The target is an HTH marR-type domain-containing protein from Nocardiopsis.

Target sequence: MAGRSSRYWLQHLDRLIDGGFDRMLEGRGLTRRHWQIVHSLNQEPLSVQDLETRVAPFLADDVSDLAPDIDELRERGWVVSRTDGRLALTDKGESVHDELWQEVQDHRARVTQDISAEEYQATVDVLSRMAGNEERR

Starting minibinder sequence: MTEMERLRAEGRELAERVLNESPVKDFEGGTAWQRVADPESGVEADVDIFALSADRASVTVTTPKERVKFTIEKR

The two are predicted to dock like this:
Amino acid sequence: MAGRSSRYWLQHLDRLIDGGFDRMLEGRGLTRRHWQIVHSLNQEPLSVQDLETRVAPFLADDVSDLAPDIDELRERGWVVSRTDGRLALTDKGESVHDELWQEVQDHRARVTQDISAEEYQATVDVLSRMAGNEERR
Amino acid sequence: MTEMERLRAEGRELAERVLNESPVKDFEGGTAWQRVADPESGVEADVDIFALSADRASVTVTTPKERVKFTIEKR
Repeated sequence: MAGRSSRYWLQHLDRLIDGGFDRMLEGRGLTRRHWQIVHSLNQEPLSVQDLETRVAPFLADDVSDLAPDIDELRERGWVVSRTDGRLALTDKGESVHDELWQEVQDHRARVTQDISAEEYQATVDVLSRMAGNEERR
Repeated sequence: MTEMERLRAEGRELAERVLNESPVKDFEGGTAWQRVADPESGVEADVDIFALSADRASVTVTTPKERVKFTIEKR
């Protein structure tokens, strides 16, 4: 371990964290797109257009239409259209979101086990400073 | 000030930085996450930031005892 670079550990950790999150969603029959829709609507009701705009930057380049994903969430009873045309989570959808959010928190707790807030903050600070040095070049 | 009031202020400052620093995709898609500690009490908290727009963010501060959510708008 001492002979490995920061680049190795950054790439390796990133893959491990992504994999853990994806497996958590797959265990519930959900995709990352489903999560993004549910998490966005948890913040506020949104039109389909505003939802697509908010979600698009955080998905693969070929995603252009969330209608199938929205329809699936409607079929599950998690999302409804309000009379004003905006989408919102149902009570069931809010409950599902809170369960998923708790699983996210539990995953973070496992990843940061035995790591103090000071160690975490120092690591983030160092990484952000290195990124800043590269961005300025 | 109470510990939560200090942590909320720290969360607001982190959110403003996230909105100013050309957001990158994060673990939960647009959400930045930081682990912080209140300097007076040592209470640790997670601060989660969800960018709603270029100028607005939802901020959630979670301690062992409570979770508080608020929206900020940068000036």

All structures and outcomes below reflect how a predictive model sees the interface, and none is a laboratory measurement.

Design 1 carries K25S, in a binder loop where Lys25 rests against the target's Pro57. Once modeled, the substitution appears to leave binding unaffected. The shorter serine only grazes target Phe58, so the lysine's contact seems dispensable. The starting design remains the incumbent.

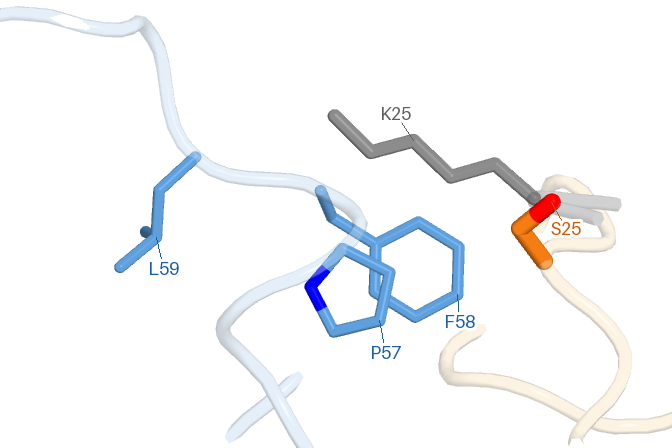
K25S near target Pro57, Phe58 and Leu59, with the old side chain in gray, the new one in orange and target residues in blue. These views use one predicted model apiece and draw its polar contacts as dashes; some don't hold up in repeat predictions, and the text doesn't count them.

Design 2 combines G30P, A37P, E44L and F50H. The binder's Gly30 skims target Phe58, Ala37 skims Ala117 and Gln121, Glu44 contacts Ala117 and hydrogen-bonds to its backbone, and Phe50 lies against His39, Ser40, Gln43 and Arg54. Together, the substitutions greatly weaken predicted affinity and are discarded. No reliable binding arrangement emerges. Prolines could distort the loop and first strand, and histidine is more polar than phenylalanine, but these effects cannot be separated.

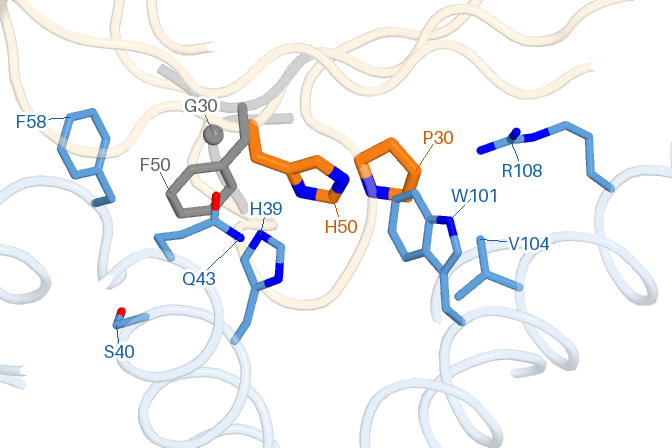
F50H and G30P, shown with target residues including His39, Ser40, Gln43 and Phe58.

Design 3 makes R8K in the binder's helix, where Arg8 has no lasting contact with the target. The substitution brings no shift in predicted binding and is not kept. Lys8 preserves the charge and also stays off the interface. Elsewhere, binder Gly29 gains a backbone hydrogen bond to target Trp35, without evident benefit.

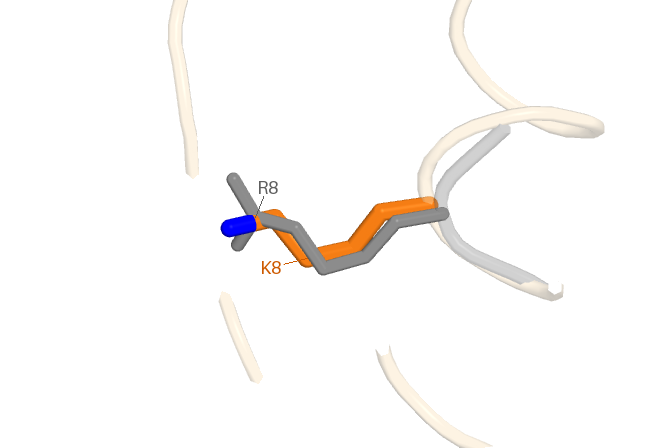
R8K, with no target residue near enough to be drawn.

Design 4 places E10D in the same helix, where Glu10 brushes the target's Gln121. The complex is predicted to form about as readily, and the incumbent stands. The shorter Asp10 makes no consistent contact, suggesting that the original one contributes little.

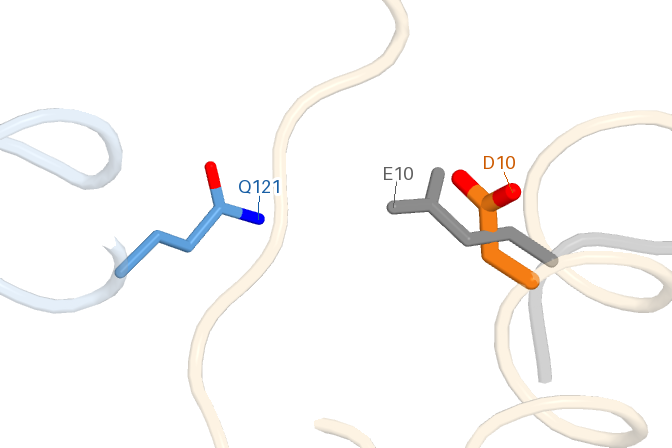
E10D beside target Gln121.

Design 5 introduces G29Q at a binder loop glycine that lightly touches target Gln36 and Phe58. This renders the binder neither more nor less potent in the prediction, and it is not retained. Gln29 lies against target Phe21 and forms a backbone hydrogen bond to Trp35, while binder Val24 meets target Pro57. There seems to be room for a side chain here, but no reward for this one.

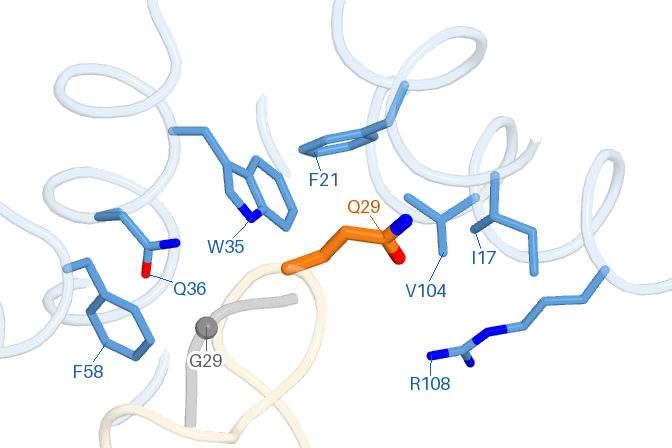
G29Q amid target residues including Phe21, Trp35, Gln36 and Phe58.

Design 6 tests E28Y, replacing a binder loop glutamate that forms a salt bridge with target Arg108. Given this substitution, the model expects essentially unaltered binding, so the incumbent stays. Tyr28 settles against target Ile17, Asp18 and Phe21 and hydrogen-bonds to the Ile17 backbone. These contacts may offset the lost salt bridge, or that bridge may matter little.

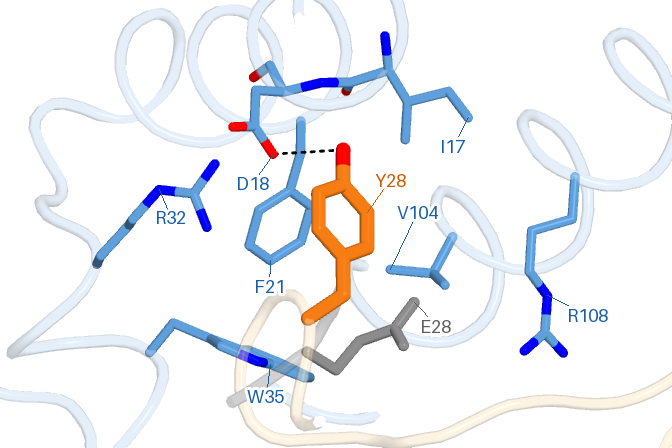
E28Y with target residues including Ile17, Asp18, Phe21 and Arg108.

Design 7 pairs E44K with R56K. The binder's Glu44, in its second strand, hydrogen-bonds to the backbone of target Ala117, and Arg56, in the third strand, forms a salt bridge with the target's own Glu44. The modeled pair appears to impair binding severely and is dropped. The binder cannot be placed with confidence. Charge reversal at position 44 or the loss of arginine's branched hydrogen-bonding group could be responsible, but neither is tested alone.

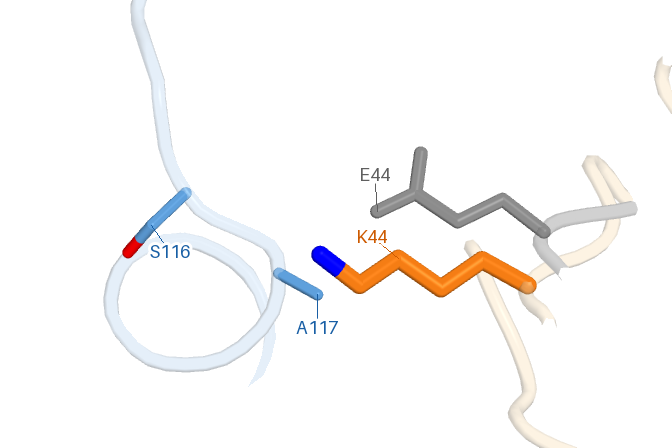
E44K near target Ser116 and Ala117.

Design 8 carries K25Q and D48P. Binder Lys25 contacts target Pro57, while Asp48, in the second strand, lies against Trp101 and pairs with the charge of Arg108. Predicted affinity falls sharply, no dependable pose is found, and the incumbent is unchanged. Since position 25 tolerates serine, D48P is the likelier cause: proline removes both the charge and a backbone hydrogen-bond donor that a sheet may need.

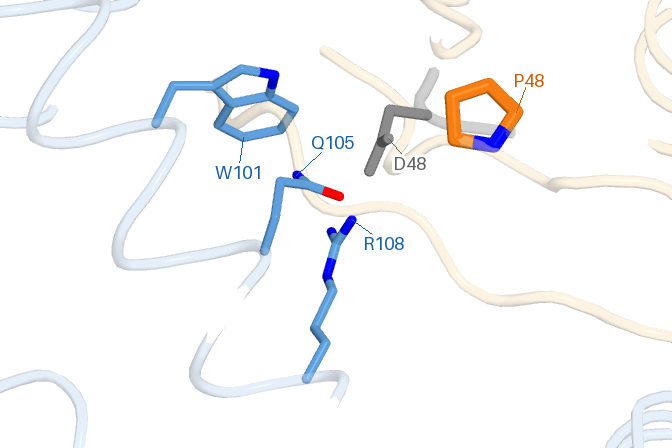
D48P, with the variant overlaid on the earlier design's pose, near target Trp101, Gln105 and Arg108.

Design 9 makes A37I in the binder's first strand, where alanine just reaches target Ala117 and Gln121. Introducing it yields no real shift in computed binding, and it is set aside. Ile37 fits against target Ala117, Glu118 and Gln121, but binder Glu44 loses its hydrogen bond to the Ala117 backbone. The gain and loss may cancel.

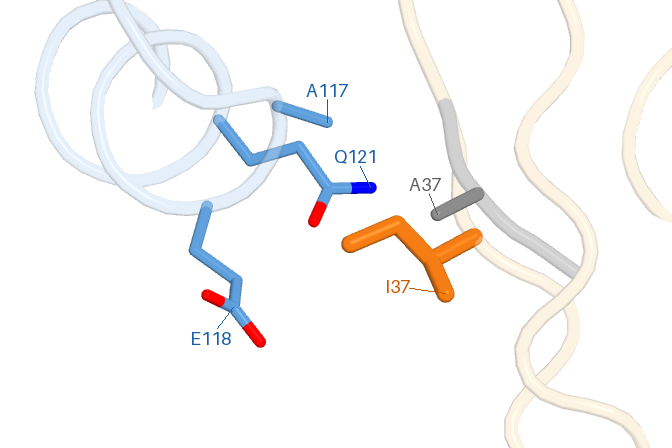
A37I beside target Ala117, Glu118 and Gln121.

Design 10 joins R35L with R67K. In the binder's first strand, Arg35 hydrogen-bonds to target Thr112, rests on Ala117 and Tyr120, and makes a backbone hydrogen bond to Gln121. Arg67, in the fourth strand, grazes target Trp101. The complex is predicted to form far less readily, and the pair is rejected. Leucine cannot supply the side-chain bond to Thr112, but with two substitutions and no trustworthy pose, the cause remains open.

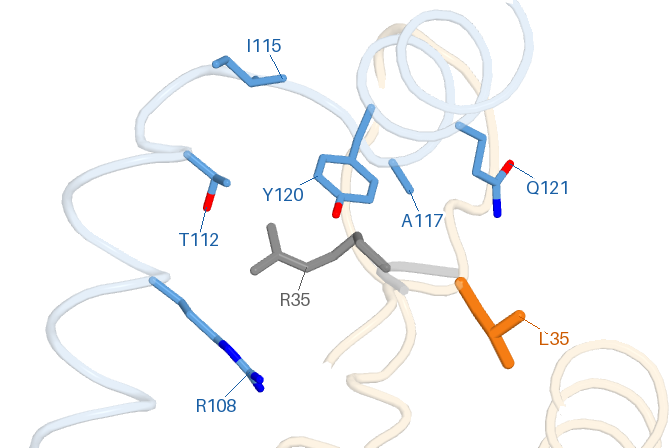
R35L, with the variant overlaid on the earlier design's pose, among target residues including Thr112, Ala117, Tyr120 and Gln121.

Design 11 combines E28D, V36I, D46N and S53G. Binder Glu28 pairs with target Arg108, Val36 skims Ala117 and Gln121, Asp46 skims Gln105, and Ser53 has no regular partner. The set renders the binder more potent in the prediction, and all four substitutions enter the new incumbent. Asp28 now forms a salt bridge with target Arg32, despite the like charge of nearby Asp18. Ile36 and Asn46 remain marginal, and Gly53 stays off the target. Binder Asp48 gains a hydrogen bond to target Gln105, while binder Arg35 loses its bond to Thr112. The rearranged polar contacts may help, although no single substitution can be credited.

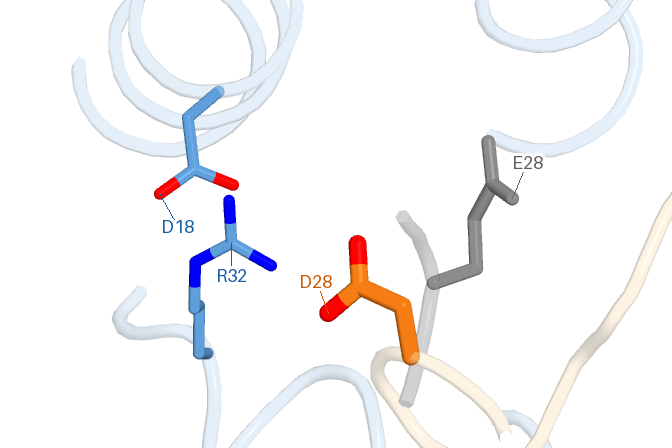
E28D, with the old binder overlaid on the new pose, near target Asp18 and Arg32.

Design 12 applies W33D to the new incumbent. The binder's loop residue Trp33 lies against target Arg108, Thr112 and Tyr120, with a backbone hydrogen bond to the tyrosine. The model expects diminished binding, so tryptophan stays. Asp33 forms a salt bridge with Arg108 but loses the other partners. A small charged group apparently cannot replace the broad surface of the indole ring.

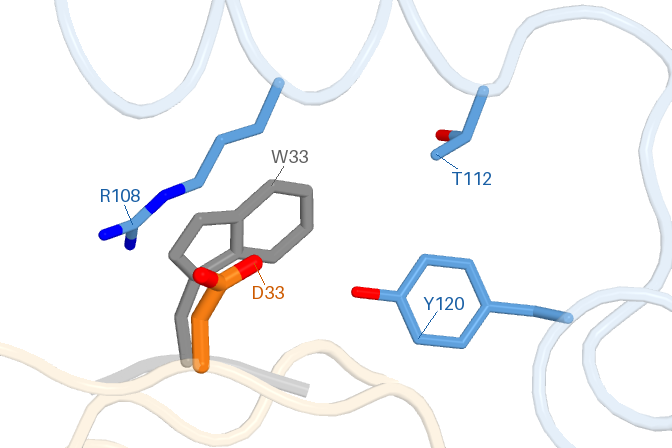
W33D with target Arg108, Thr112 and Tyr120.

Design 13 carries L19F and R35L. The binder's helical Leu19 has no sustained target contact, and Arg35 now rests on target Thr112 and Tyr120, with its backbone bond to Gln121. As modeled, the pair appears to enhance binding, and this design becomes the incumbent. Leu35 keeps those contacts and adds Ala117, while Phe19 remains away from the target. Leucine plausibly suits this fairly nonpolar patch, though Phe19 could act through the binder's fold. The contrast with design 10 may reflect R67K there, L19F here, or arginine having already lost its bond to Thr112.

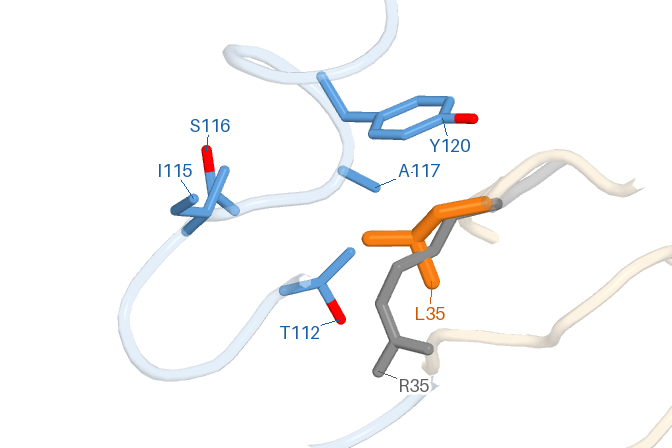
R35L among target residues including Thr112, Ala117 and Tyr120.

Design 14 pairs Q34S with E44P. The binder's first-strand Gln34 lies against target Tyr120, and its Glu44 contacts Ala117 and bonds to that residue's backbone. The substitutions leave predicted affinity much as it is and are not adopted. Ser34 only brushes target Tyr120 and Gln121, Pro44 loses contact, and binder Asn46 gains a hydrogen bond to target Gln105. Binder Glu44 thus seems nonessential in this background, which cautions against blaming its loss alone for designs 2 and 7.

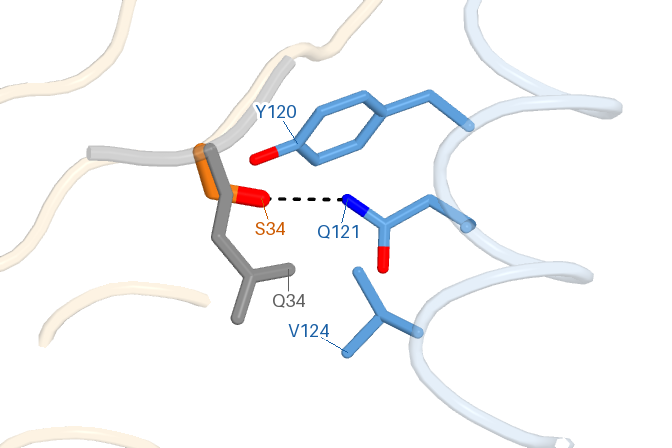
Q34S near target Tyr120, Gln121 and Val124.

Design 15 makes Q34F, again replacing the binder glutamine that rests on target Tyr120. Introducing it gives an improvement in predicted binding, and the design becomes the incumbent. Phe34 itself touches Tyr120 only lightly, so its direct contacts do not explain the gain. Elsewhere, binder Asp28 and Ala32 acquire backbone hydrogen bonds to target Gln36 and Arg108, respectively, and binder Asp48 settles against Arg108. Phenylalanine may favor the strand conformation or subtly reseat the adjoining loop.

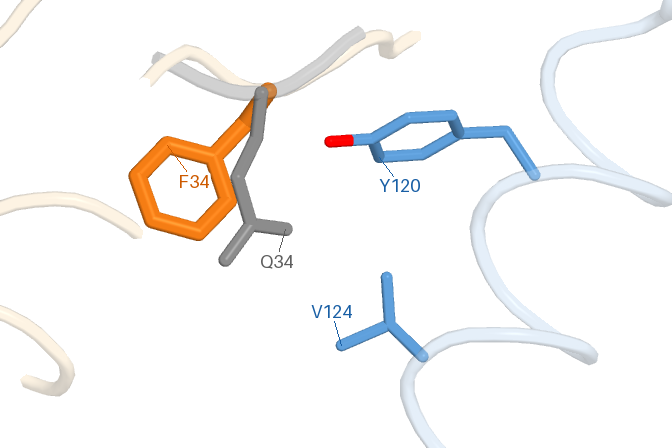
Q34F beside target Tyr120 and Val124.

Design 16 tests F50L in the binder's second strand, where Phe50 now lies against target His39, Ser40, Gln43 and Phe58. The complex is predicted to form about as readily, and the incumbent keeps phenylalanine. Leu50 retains all these partners except Ser40, suggesting that hydrophobic bulk suffices. The contacts gained in design 15 disappear, perhaps offset as binder Asp28 bonds to target Gln36 through its side chain and binder Thr31 meets target Ile17.

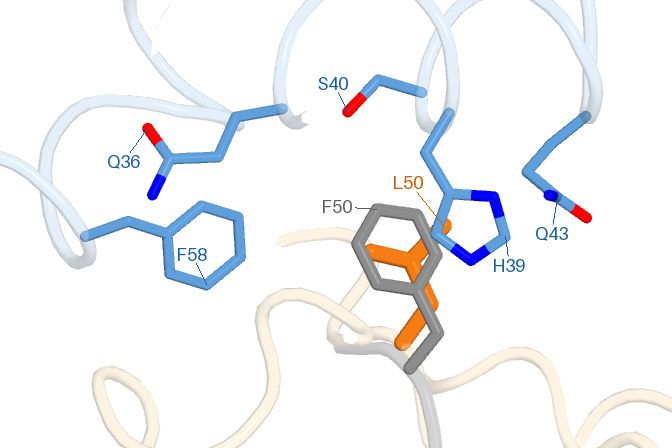
F50L with target Gln36, His39, Ser40, Gln43 and Phe58.

Design 17 combines G11A with W33D. The binder's helical Gly11 makes no stable target contact, while Trp33 now rests on target Ile17, Arg108 and Val111 and retains its backbone bond to Tyr120. The pair renders the binder less potent in the prediction and is discarded. Ala11 stays off the interface, and Asp33 holds only Arg108, through a salt bridge. Neighboring contacts rearrange, with binder Leu35 leaving target Thr112. As in design 12, loss of the indole is the likely cause.

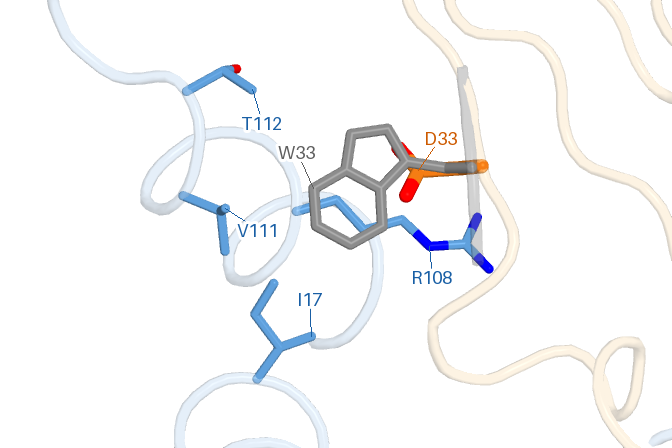
W33D with target Ile17, Arg108, Val111 and Thr112.

The best overall is design 15, which carries L19F, E28D, Q34F, R35L, V36I, D46N and S53G. It has a confidently modeled interface and far better predicted binding than the starting design.

Final sequence: MTEMERLRAEGRELAERVFNESPVKDFDGGTAWFLIADPESGVEANVDIFALGADRASVTVTTPKERVKFTIEKR

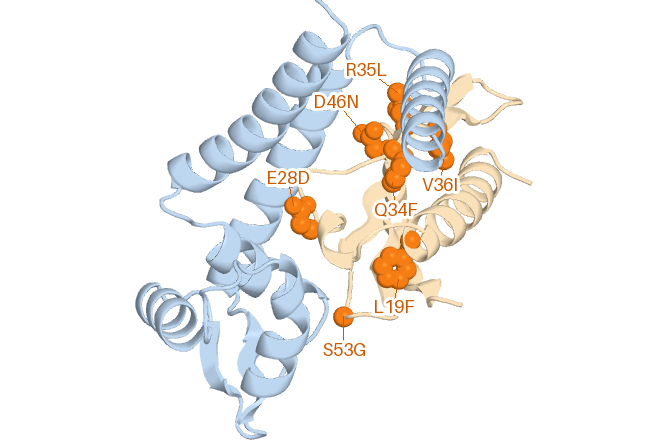
The final complex, with the target in pale blue, the binder in pale orange and side chains that differ from the start as orange spheres.

The predictions favor a binder that sets nonpolar side chains against the target's helices and supports them with polar contacts. The clearest preference is for tryptophan over aspartate at binder position 33, against target Ile17, Arg108 and Val111. Position 50 accepts phenylalanine or leucine against target His39, Gln43 and Phe58, and phenylalanine helps at 34, possibly indirectly. Leucine at 35 fits target Thr112, Ala117 and Tyr120, and aspartate at 28 pairs with target Arg32, although both improve predicted binding only alongside other substitutions.

The favored model also pairs binder Asp48 with target Arg108 and binder Arg56 with target Glu44. Binder Ser58 and Lys69 hydrogen-bond to target Gln43, and binder Arg67 to target Gln102, though none of these roles is tested in isolation. The predictions argue against trading the bulk of binder Trp33 for a salt bridge. They also suggest caution with proline at binder positions 30, 37 and 48 and with lysine in place of Glu44, Arg56 or Arg67, each seen only in combinations that sharply lower predicted binding.